Q: The target is an aminopeptidase from Microbulbifer: MSLKKDKQKVLGEIFDDERIAGFLEGDAPEGFNREFFLLERAYRGMKAENFETFVRLFKQQGLDLNSQSPEGQTLLARISEHQQSSDYAEILKNAGAQ

The starting minibinder is: MLPNRLRVKVRIDKNGNVSITPEFPKGASEAKRAAVRRTLLEVAEELVRVGQDEETIKQRLNAVADEEFPNAEVTLEVEEEGGEQQ

Folding the sequences together gives this model.
């Protein structure tokens, strides 16, 4: 039962598997590759340990880690040159992305 | 070799509203400045919407800024909503 006093936008809520799975929901803008859209949104929206869980769920739904941006790049290709994203790149590689 | 450094002040108020104040290095085109500002705002608003903690928000914004401007610096200010209940 929720209390009425909770009107604040709370940062630091527990980021559990249910929230991670929520990144698999929603539609991409028309004309965009949905699988890439969801993957990139998750990449930008969570820390690496959560992204590892997301990638596992993404694959479980049969979605393609090698889906491409409008420019024809996979997420792994796009982020491979950024040092701050090395953990994310490694997660993608370990899951079989190219 | 001199720092071509983007500095971004991000403020999140107690209602979750995001404001972004970028300080772009010289030479950045107006189109790139506008595109980067829009991208940072959209990412920040999504991170807040899903309830990420401060550390994660700062980390993800810094990574996104760095993709556009190497060695970007992000400062995050979160307005504290103390337990003023009672």
């Amino acid at each position: 039962m929720s209390l009425k006093k909770d009107k604040q936008k709370v940062l630091g809520e527990i980021f559990d598997d249910e929230r991670i799975a929520g990144f698999l929901e929603g539609d991409a803008p028309e004309g965009f590759n949905r699988e890439f859209f969801l993957l990139e949104r998750a990449y930008r929206g969570m820390k690496a340990e959560n992204f590892e869980t997301f990638v596992r769920l993404f694959k479980q739904q049969g979605l393609d880690l090698n889906s491409q941006s409008p420019e024809g790049q996979t997420l792994l290709a796009r982020i491979s040159e950024h040092q701050q994203s090395s953990d994310y790149a490694e997660i993608l590689k370990n899951a079989g992305a190219q | 070799m001199l720092p071509n450094r983007l500095r971004v002040k991000v403020r999140i108020d107690k209602n979750g509203n995001v404001s972004i104040t970028p300080e772009f290095p010289k030479g950045a085109s107006e189109a790139k400045r506008a595109a980067v500002r829009r991208t940072l705002l959209e990412v920040a608003e999504e991170l807040v919407r899903v309830g990420q903690d401060e550390e994660t928000i700062k980390q993800r914004l810094n990574a996104v800024a760095d993709e556009e401007f190497p060695n970007a610096e992000v400062t995050l200010e979160v307005e504290e909503e103390g337990g003023e209940q009672q």

A: All the structures and binding outcomes here are predicted from models of the complex, not measured.

Q: The first mutant is R60F, in the binder's second helix. R60 hydrogen-bonds to the backbone of target Y43, and both bonds to and rests against target Y88. How does it fare?

A: It comes out far behind the start in the prediction, with no reliable placement on the target. Phenylalanine's side chain cannot make either hydrogen bond, which is the likely cost. The start remains the current lead.

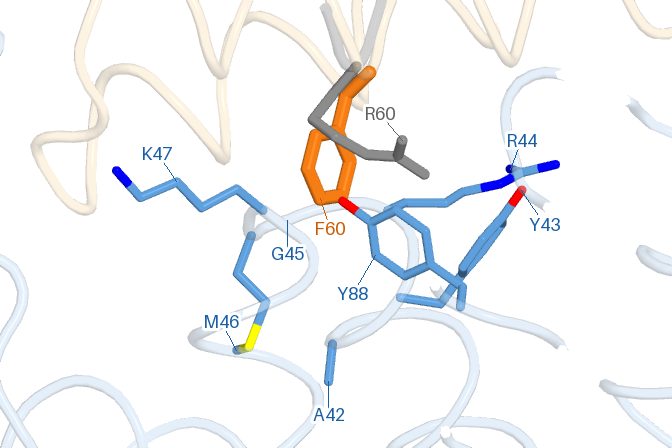
R60F overlaid on the starting pose near target Y43, R44 and Y88, with the old side chain gray, the new one orange and target residues blue. Throughout, dashed lines are the polar contacts of just the one model drawn; the text counts only contacts that most of the models share.

Q: What about T39L, in the first helix, where threonine only grazes target R44?

A: This mutant is more likely to bind, by the model, and becomes the current lead. L39 also just grazes that arginine, so contacts don't explain the gain. Leucine may help by favoring a helix more than threonine does.

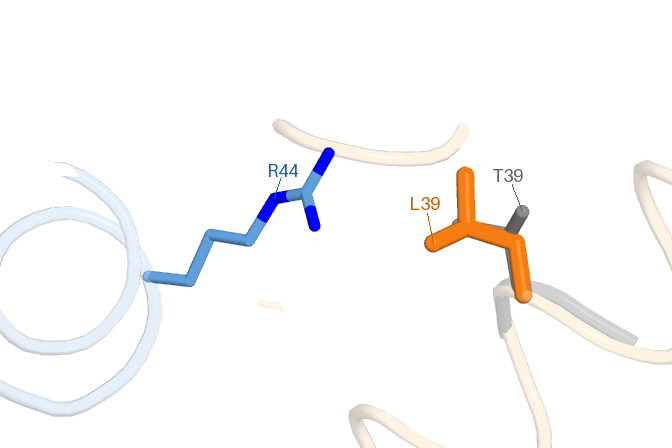
T39L beside target R44.

Q: Binder D13, on the first strand, brushes target V10. What does D13L do?

A: It falls far behind the current lead in the prediction, and the model cannot settle on a complex. So faint a contact hardly accounts for that; the aspartate may matter to the binder's own structure.

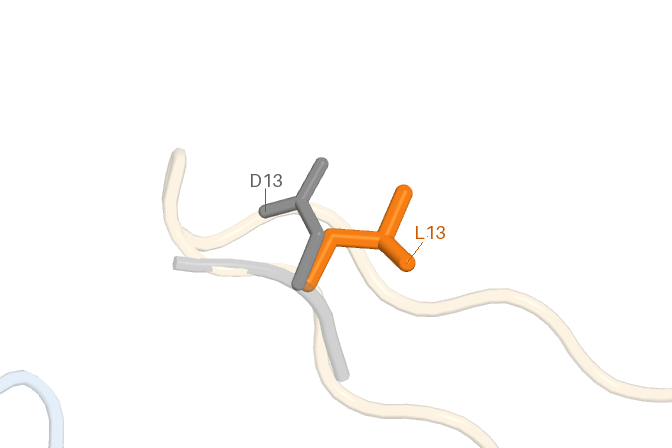
D13L overlaid on the lead's pose, with no target residue near enough to draw.

Q: N62Q+A63H changes the second helix. N62 lightly touches target Q84, while A63 lies against it and bonds to it through the backbone. What happens?

A: By the model, the pair is much less likely to bind, and its position is uncertain. Histidine may crowd target Q84, but the two mutations' effects can't be separated.

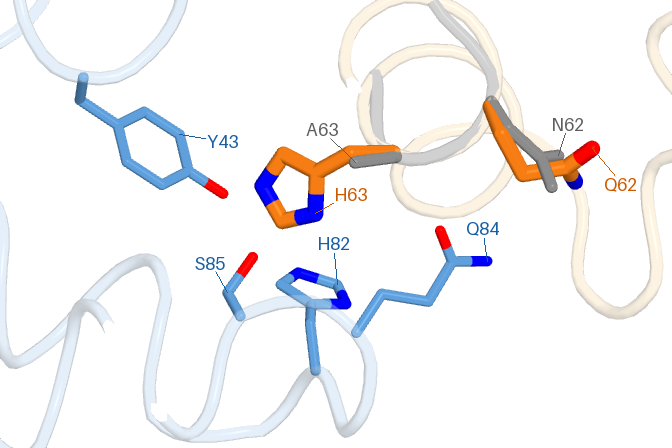
N62Q+A63H overlaid on the lead's pose near target H82, Q84 and S85.

Q: And K14W, at a loop lysine that skims target V10?

A: It comes out ahead in the prediction and joins T39L in the current lead. W14 has no lasting contact with the target, though binder E67 now rests against target Y43. Any benefit is probably indirect.

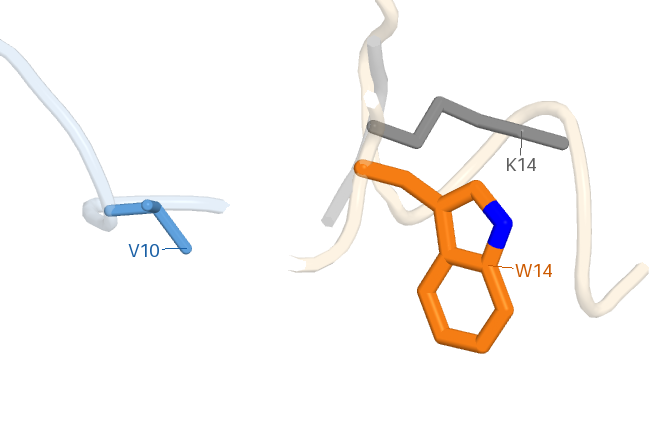
K14W with target V10.

Q: In the first helix, E46 has glancing contact with target F23 and R41. How does E46L do?

A: The prediction puts it far behind, without a dependable binding pose. Losing a negative charge near target R41 could matter, or branched leucine may fit poorly, but the contacts don't settle it.

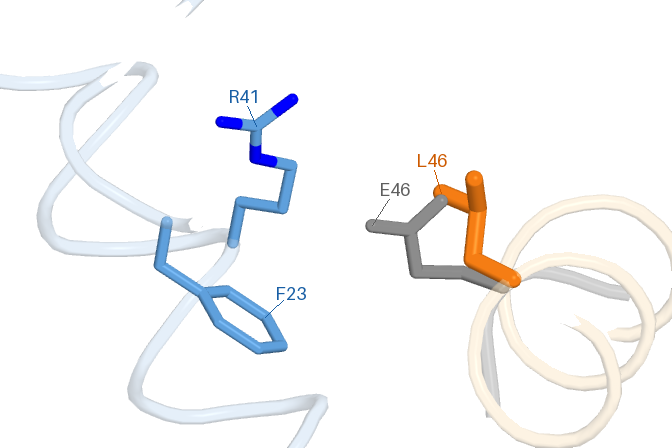
E46L overlaid on the lead's pose beside target F23 and R41.

Q: In the current lead, R60 bonds to target Y88 and the Y43 backbone, and lies against target R44 and Y88. What about R60N?

A: It is far less likely to bind, by the model, and no trustworthy complex emerges. Asparagine can donate hydrogen bonds, but is probably too short to reach arginine's partners.

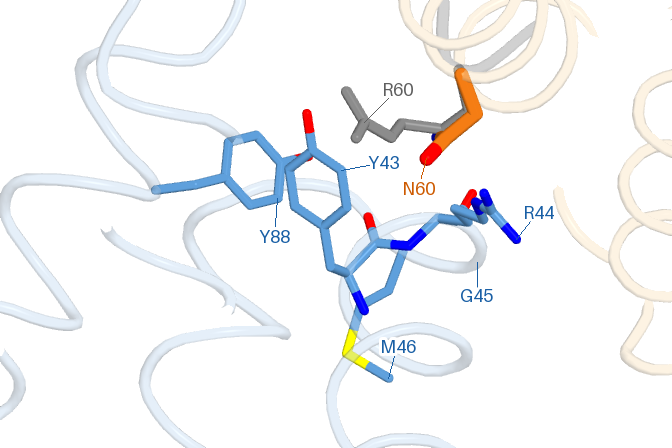
R60N overlaid on the lead's pose near target Y43, R44 and Y88.

Q: L47, in the first helix, sits against target G45. What comes of L47T?

A: It lands far behind in the prediction. T47 still meets target G45, and binder L39 now presses on target R44. Glycine has no side chain and leaves its backbone exposed, so the smaller, more polar threonine may cover that surface less well than leucine.

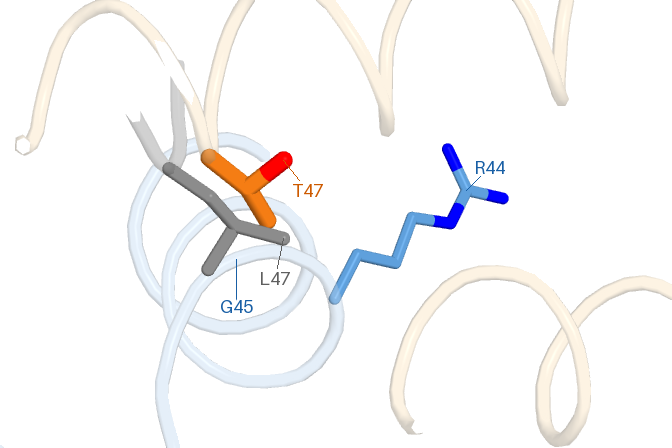
L47T beside target R44 and G45.

Q: E46G+D53L replaces the glutamate that brushes target F23 and R41, and a loop aspartate that brushes target G12. Where does it stand?

A: Far behind the current lead, with no clear predicted pose. Glycine may loosen the first helix, and leucine may suit the loop poorly, but neither can be singled out.

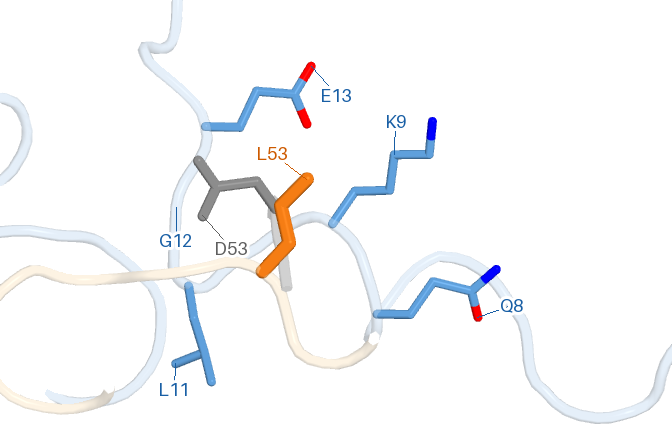
D53L near target L11, G12 and E13.

Q: How about L47H+G51N? L47 covers target G45, and G51, in the following loop, makes a backbone-to-backbone hydrogen bond with target G12.

A: The model makes this mutant much less likely to bind and cannot place it reliably. Histidine may disrupt the nonpolar packing, or asparagine may disturb a close backbone approach that glycine allows.

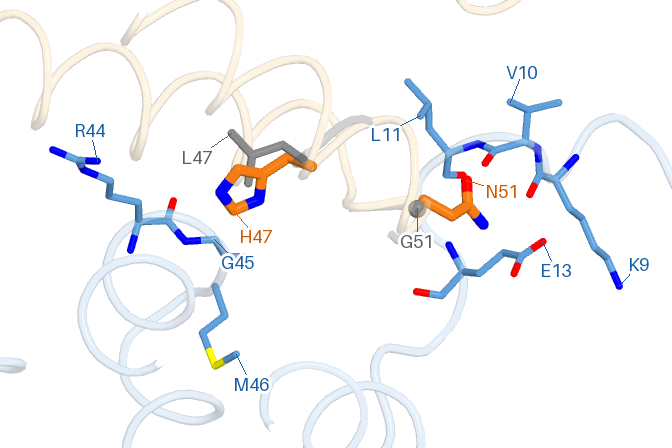
L47H+G51N overlaid on the lead's pose near target L11, E13 and G45.

Q: R60M puts methionine where arginine meets target Y43, R44 and Y88. What is the result?

A: It trails by a wide margin in the prediction, with no convincing pose. Methionine is long and flexible but lacks arginine's charge and hydrogen-bond donors. Together with R60F and R60N, this suggests the site needs both reach and a polar tip.

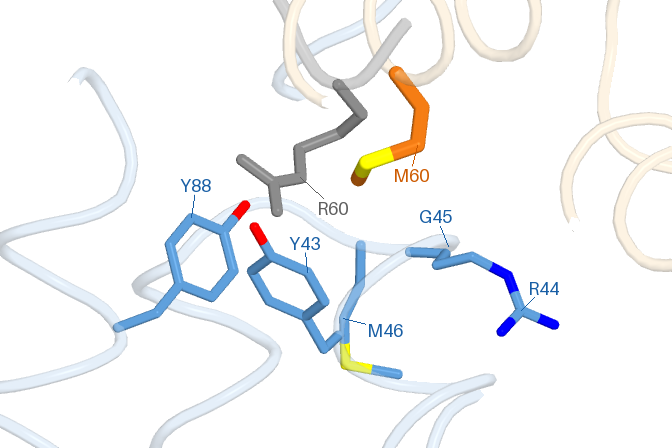
R60M with target Y43, R44 and Y88.

Q: Binder loop residue Q52 rests on target F15 and hydrogen-bonds to the backbone of target G45. What does Q52Y do?

A: It is far less likely to bind, by the model, and its placement is unresolved. A rigid tyrosine ring probably cannot reproduce glutamine's hydrogen bond within the same space.

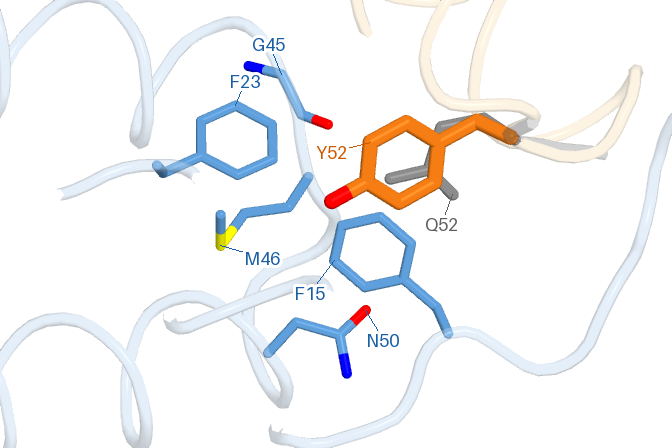
Q52Y overlaid on the lead's pose near target F15, F23 and G45.

Q: And A63E, at the second-helix alanine that now only skims target Q84?

A: It comes out far behind in the prediction, lacking a well-defined complex. The longer, charged side chain may be hard to accommodate where this helix passes the target.

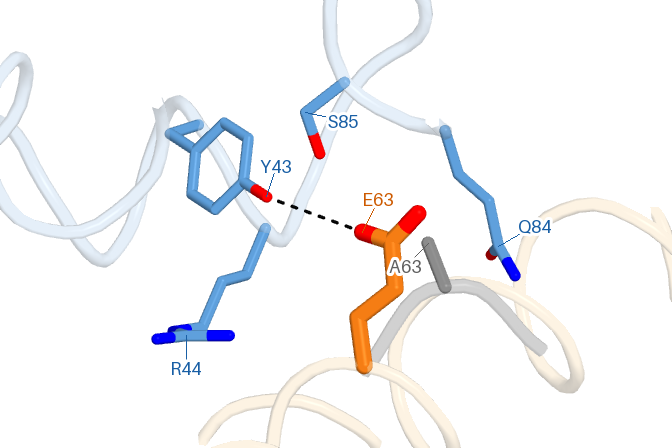
A63E near target Y43, R44 and Q84.

Q: V50A+A63T changes that alanine beside target Q84 along with V50, a first-helix residue that nestles against target F15 and F23 and bonds through its backbone to target R19. What follows?

A: A large drop in the predicted likelihood of binding. The binder shifts, A50 only grazes target F15 and R19, and binder R60 loses its packing against target R44, although T63 hydrogen-bonds to target Q84. Less nonpolar contact with the two phenylalanines is a plausible cause, but threonine could contribute too.

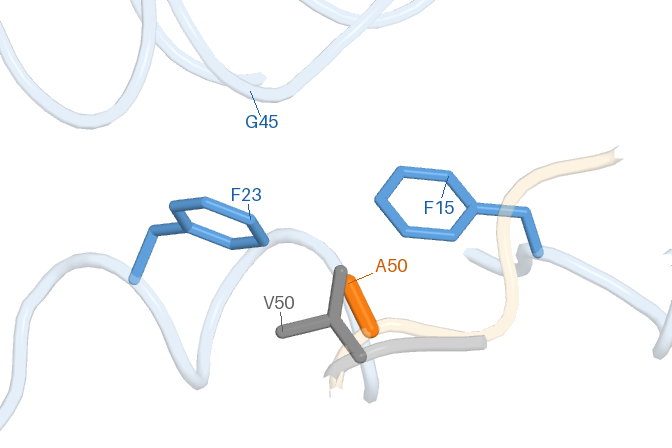
V50A with target F15, F23 and G45.

Q: What about L39F+I57E? L39 brushes target R44, and I57, in the second helix, lies against target L11.

A: The pair falls far behind in the prediction and has no dependable pose. A charge beside the target's leucine looks unfavorable, though this mutant cannot separate that from the added bulk at binder position 39.

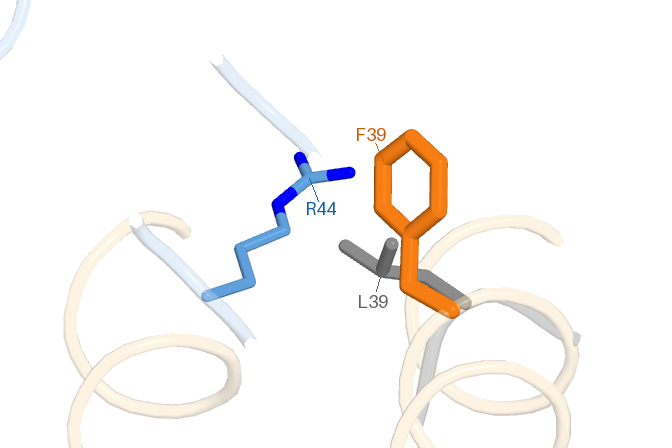
L39F overlaid on the lead's pose beside target R44.

Q: What does I57E do alone, at that same contact with target L11?

A: It too is much less likely to bind, by the model, again without a reliable placement. This mutation is enough for a large loss, probably because glutamate is a poor partner for a nonpolar side chain. The effect of L39F alone stays unknown.

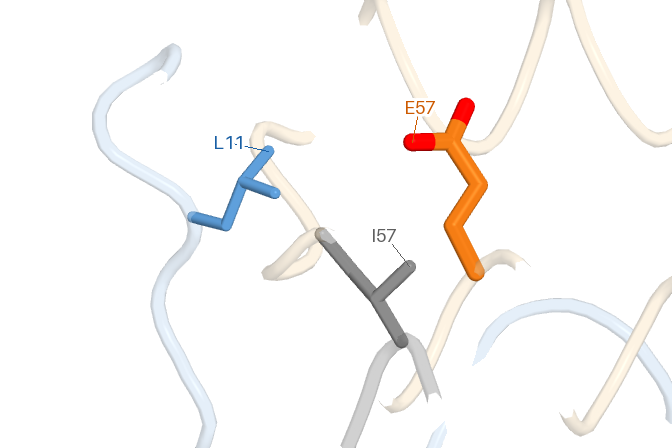
I57E beside target L11.

Q: E80R reverses the charge of a binder loop residue with no persistent target contact. How does it fare?

A: It ends up far behind in the prediction, with the complex poorly defined. Contacts offer no explanation, though longer-range electrostatics or the binder's own fold might be involved.

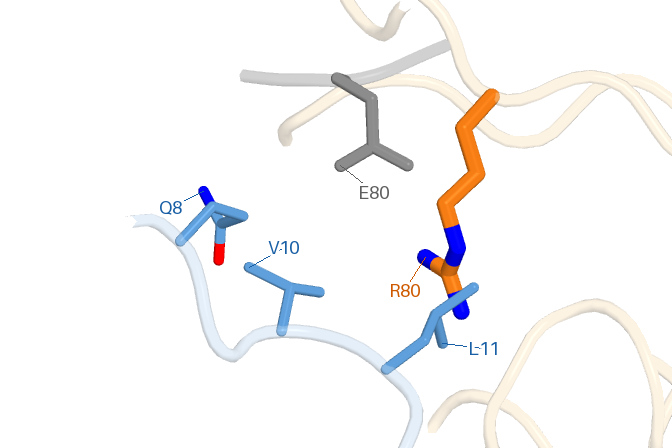
E80R overlaid on the lead's pose near target Q8, V10 and L11.

Q: In G16L+E46M, the second-strand glycine has no regular target contact, and the glutamate grazes target F23 and R41. What happens?

A: This mutant comes out ahead in the prediction, and both mutations enter the current lead. L16 lies against target K9 and L11, while M46 reaches target F23, R44 and G45. Both plausibly add nonpolar packing, but neither can take the credit alone. Given E46L, greasiness at position 46 seems insufficient: methionine's flexible, unbranched chain may fit better, or L16 may supply the gain.

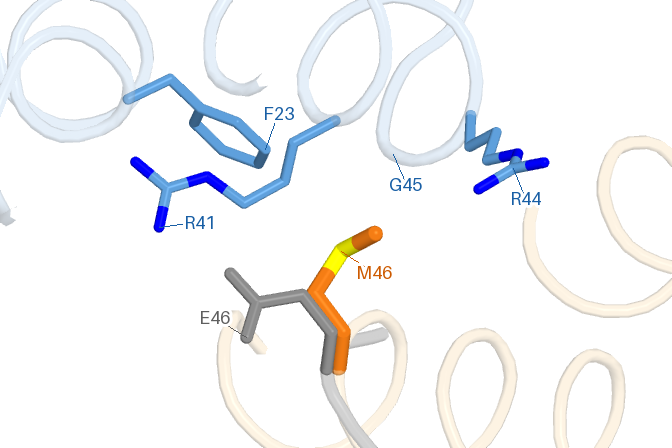
E46M with target F23, R41, R44 and G45.

Q: And L16Q+L39H, changing the leucine against target K9 and L11 and the one that skims target R44?

A: It is far less likely to bind, by the model, and no credible pose appears. Glutamine may weaken the nonpolar patch, and histidine may support the first helix less well; their shares are unknown.

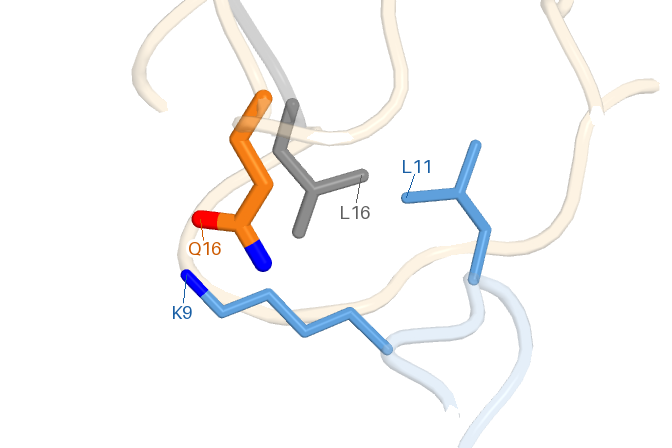
L16Q overlaid on the lead's pose beside target K9 and L11.

Q: Which design is best overall?

A: The one carrying K14W+G16L+T39L+E46M, which comes out far ahead of the start in the prediction and has a confidently modeled interface.

Its sequence is: MLPNRLRVKVRIDWNLNVSITPEFPKGASEAKRAAVRRLLLEVAEMLVRVGQDEETIKQRLNAVADEEFPNAEVTLEVEEEGGEQQ

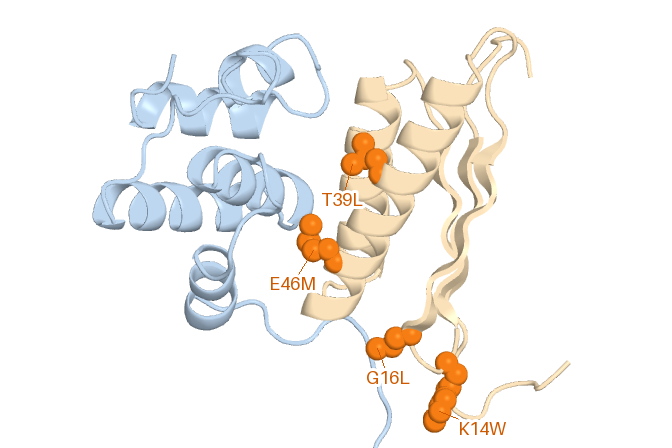
The whole final complex, with the target pale blue, the binder pale orange and side chains that differ from the start as orange spheres.

Q: What does this target want from a binder?

A: The predictions favor nonpolar side chains over two patches. Binder L16, I57 and V78 gather around target L11, while binder V43, M46, L47 and V50 cover target F15, F23, R44 and G45.

They also favor well-placed hydrogen bonds. Binder G51 and Q52 hold a loop against the target backbone at G12, E13 and G45, and arginine at binder position 60 reaches target Y43 and Y88 and outranks every replacement tried. Further along that helix, binder V64, D66 and E67 meet target R44, Q84, Y43 and H82, though no mutant tests them.

The predictions disfavor a negative charge at binder position 57, threonine at 47, tyrosine at 52 and leucine at 46. Every mutant that enlarges A63 also falls behind, though only glutamate is tested alone. Finally, they favor keeping binder D13, W14, L39 and E80, which influence the outcome despite little or no contact with the target.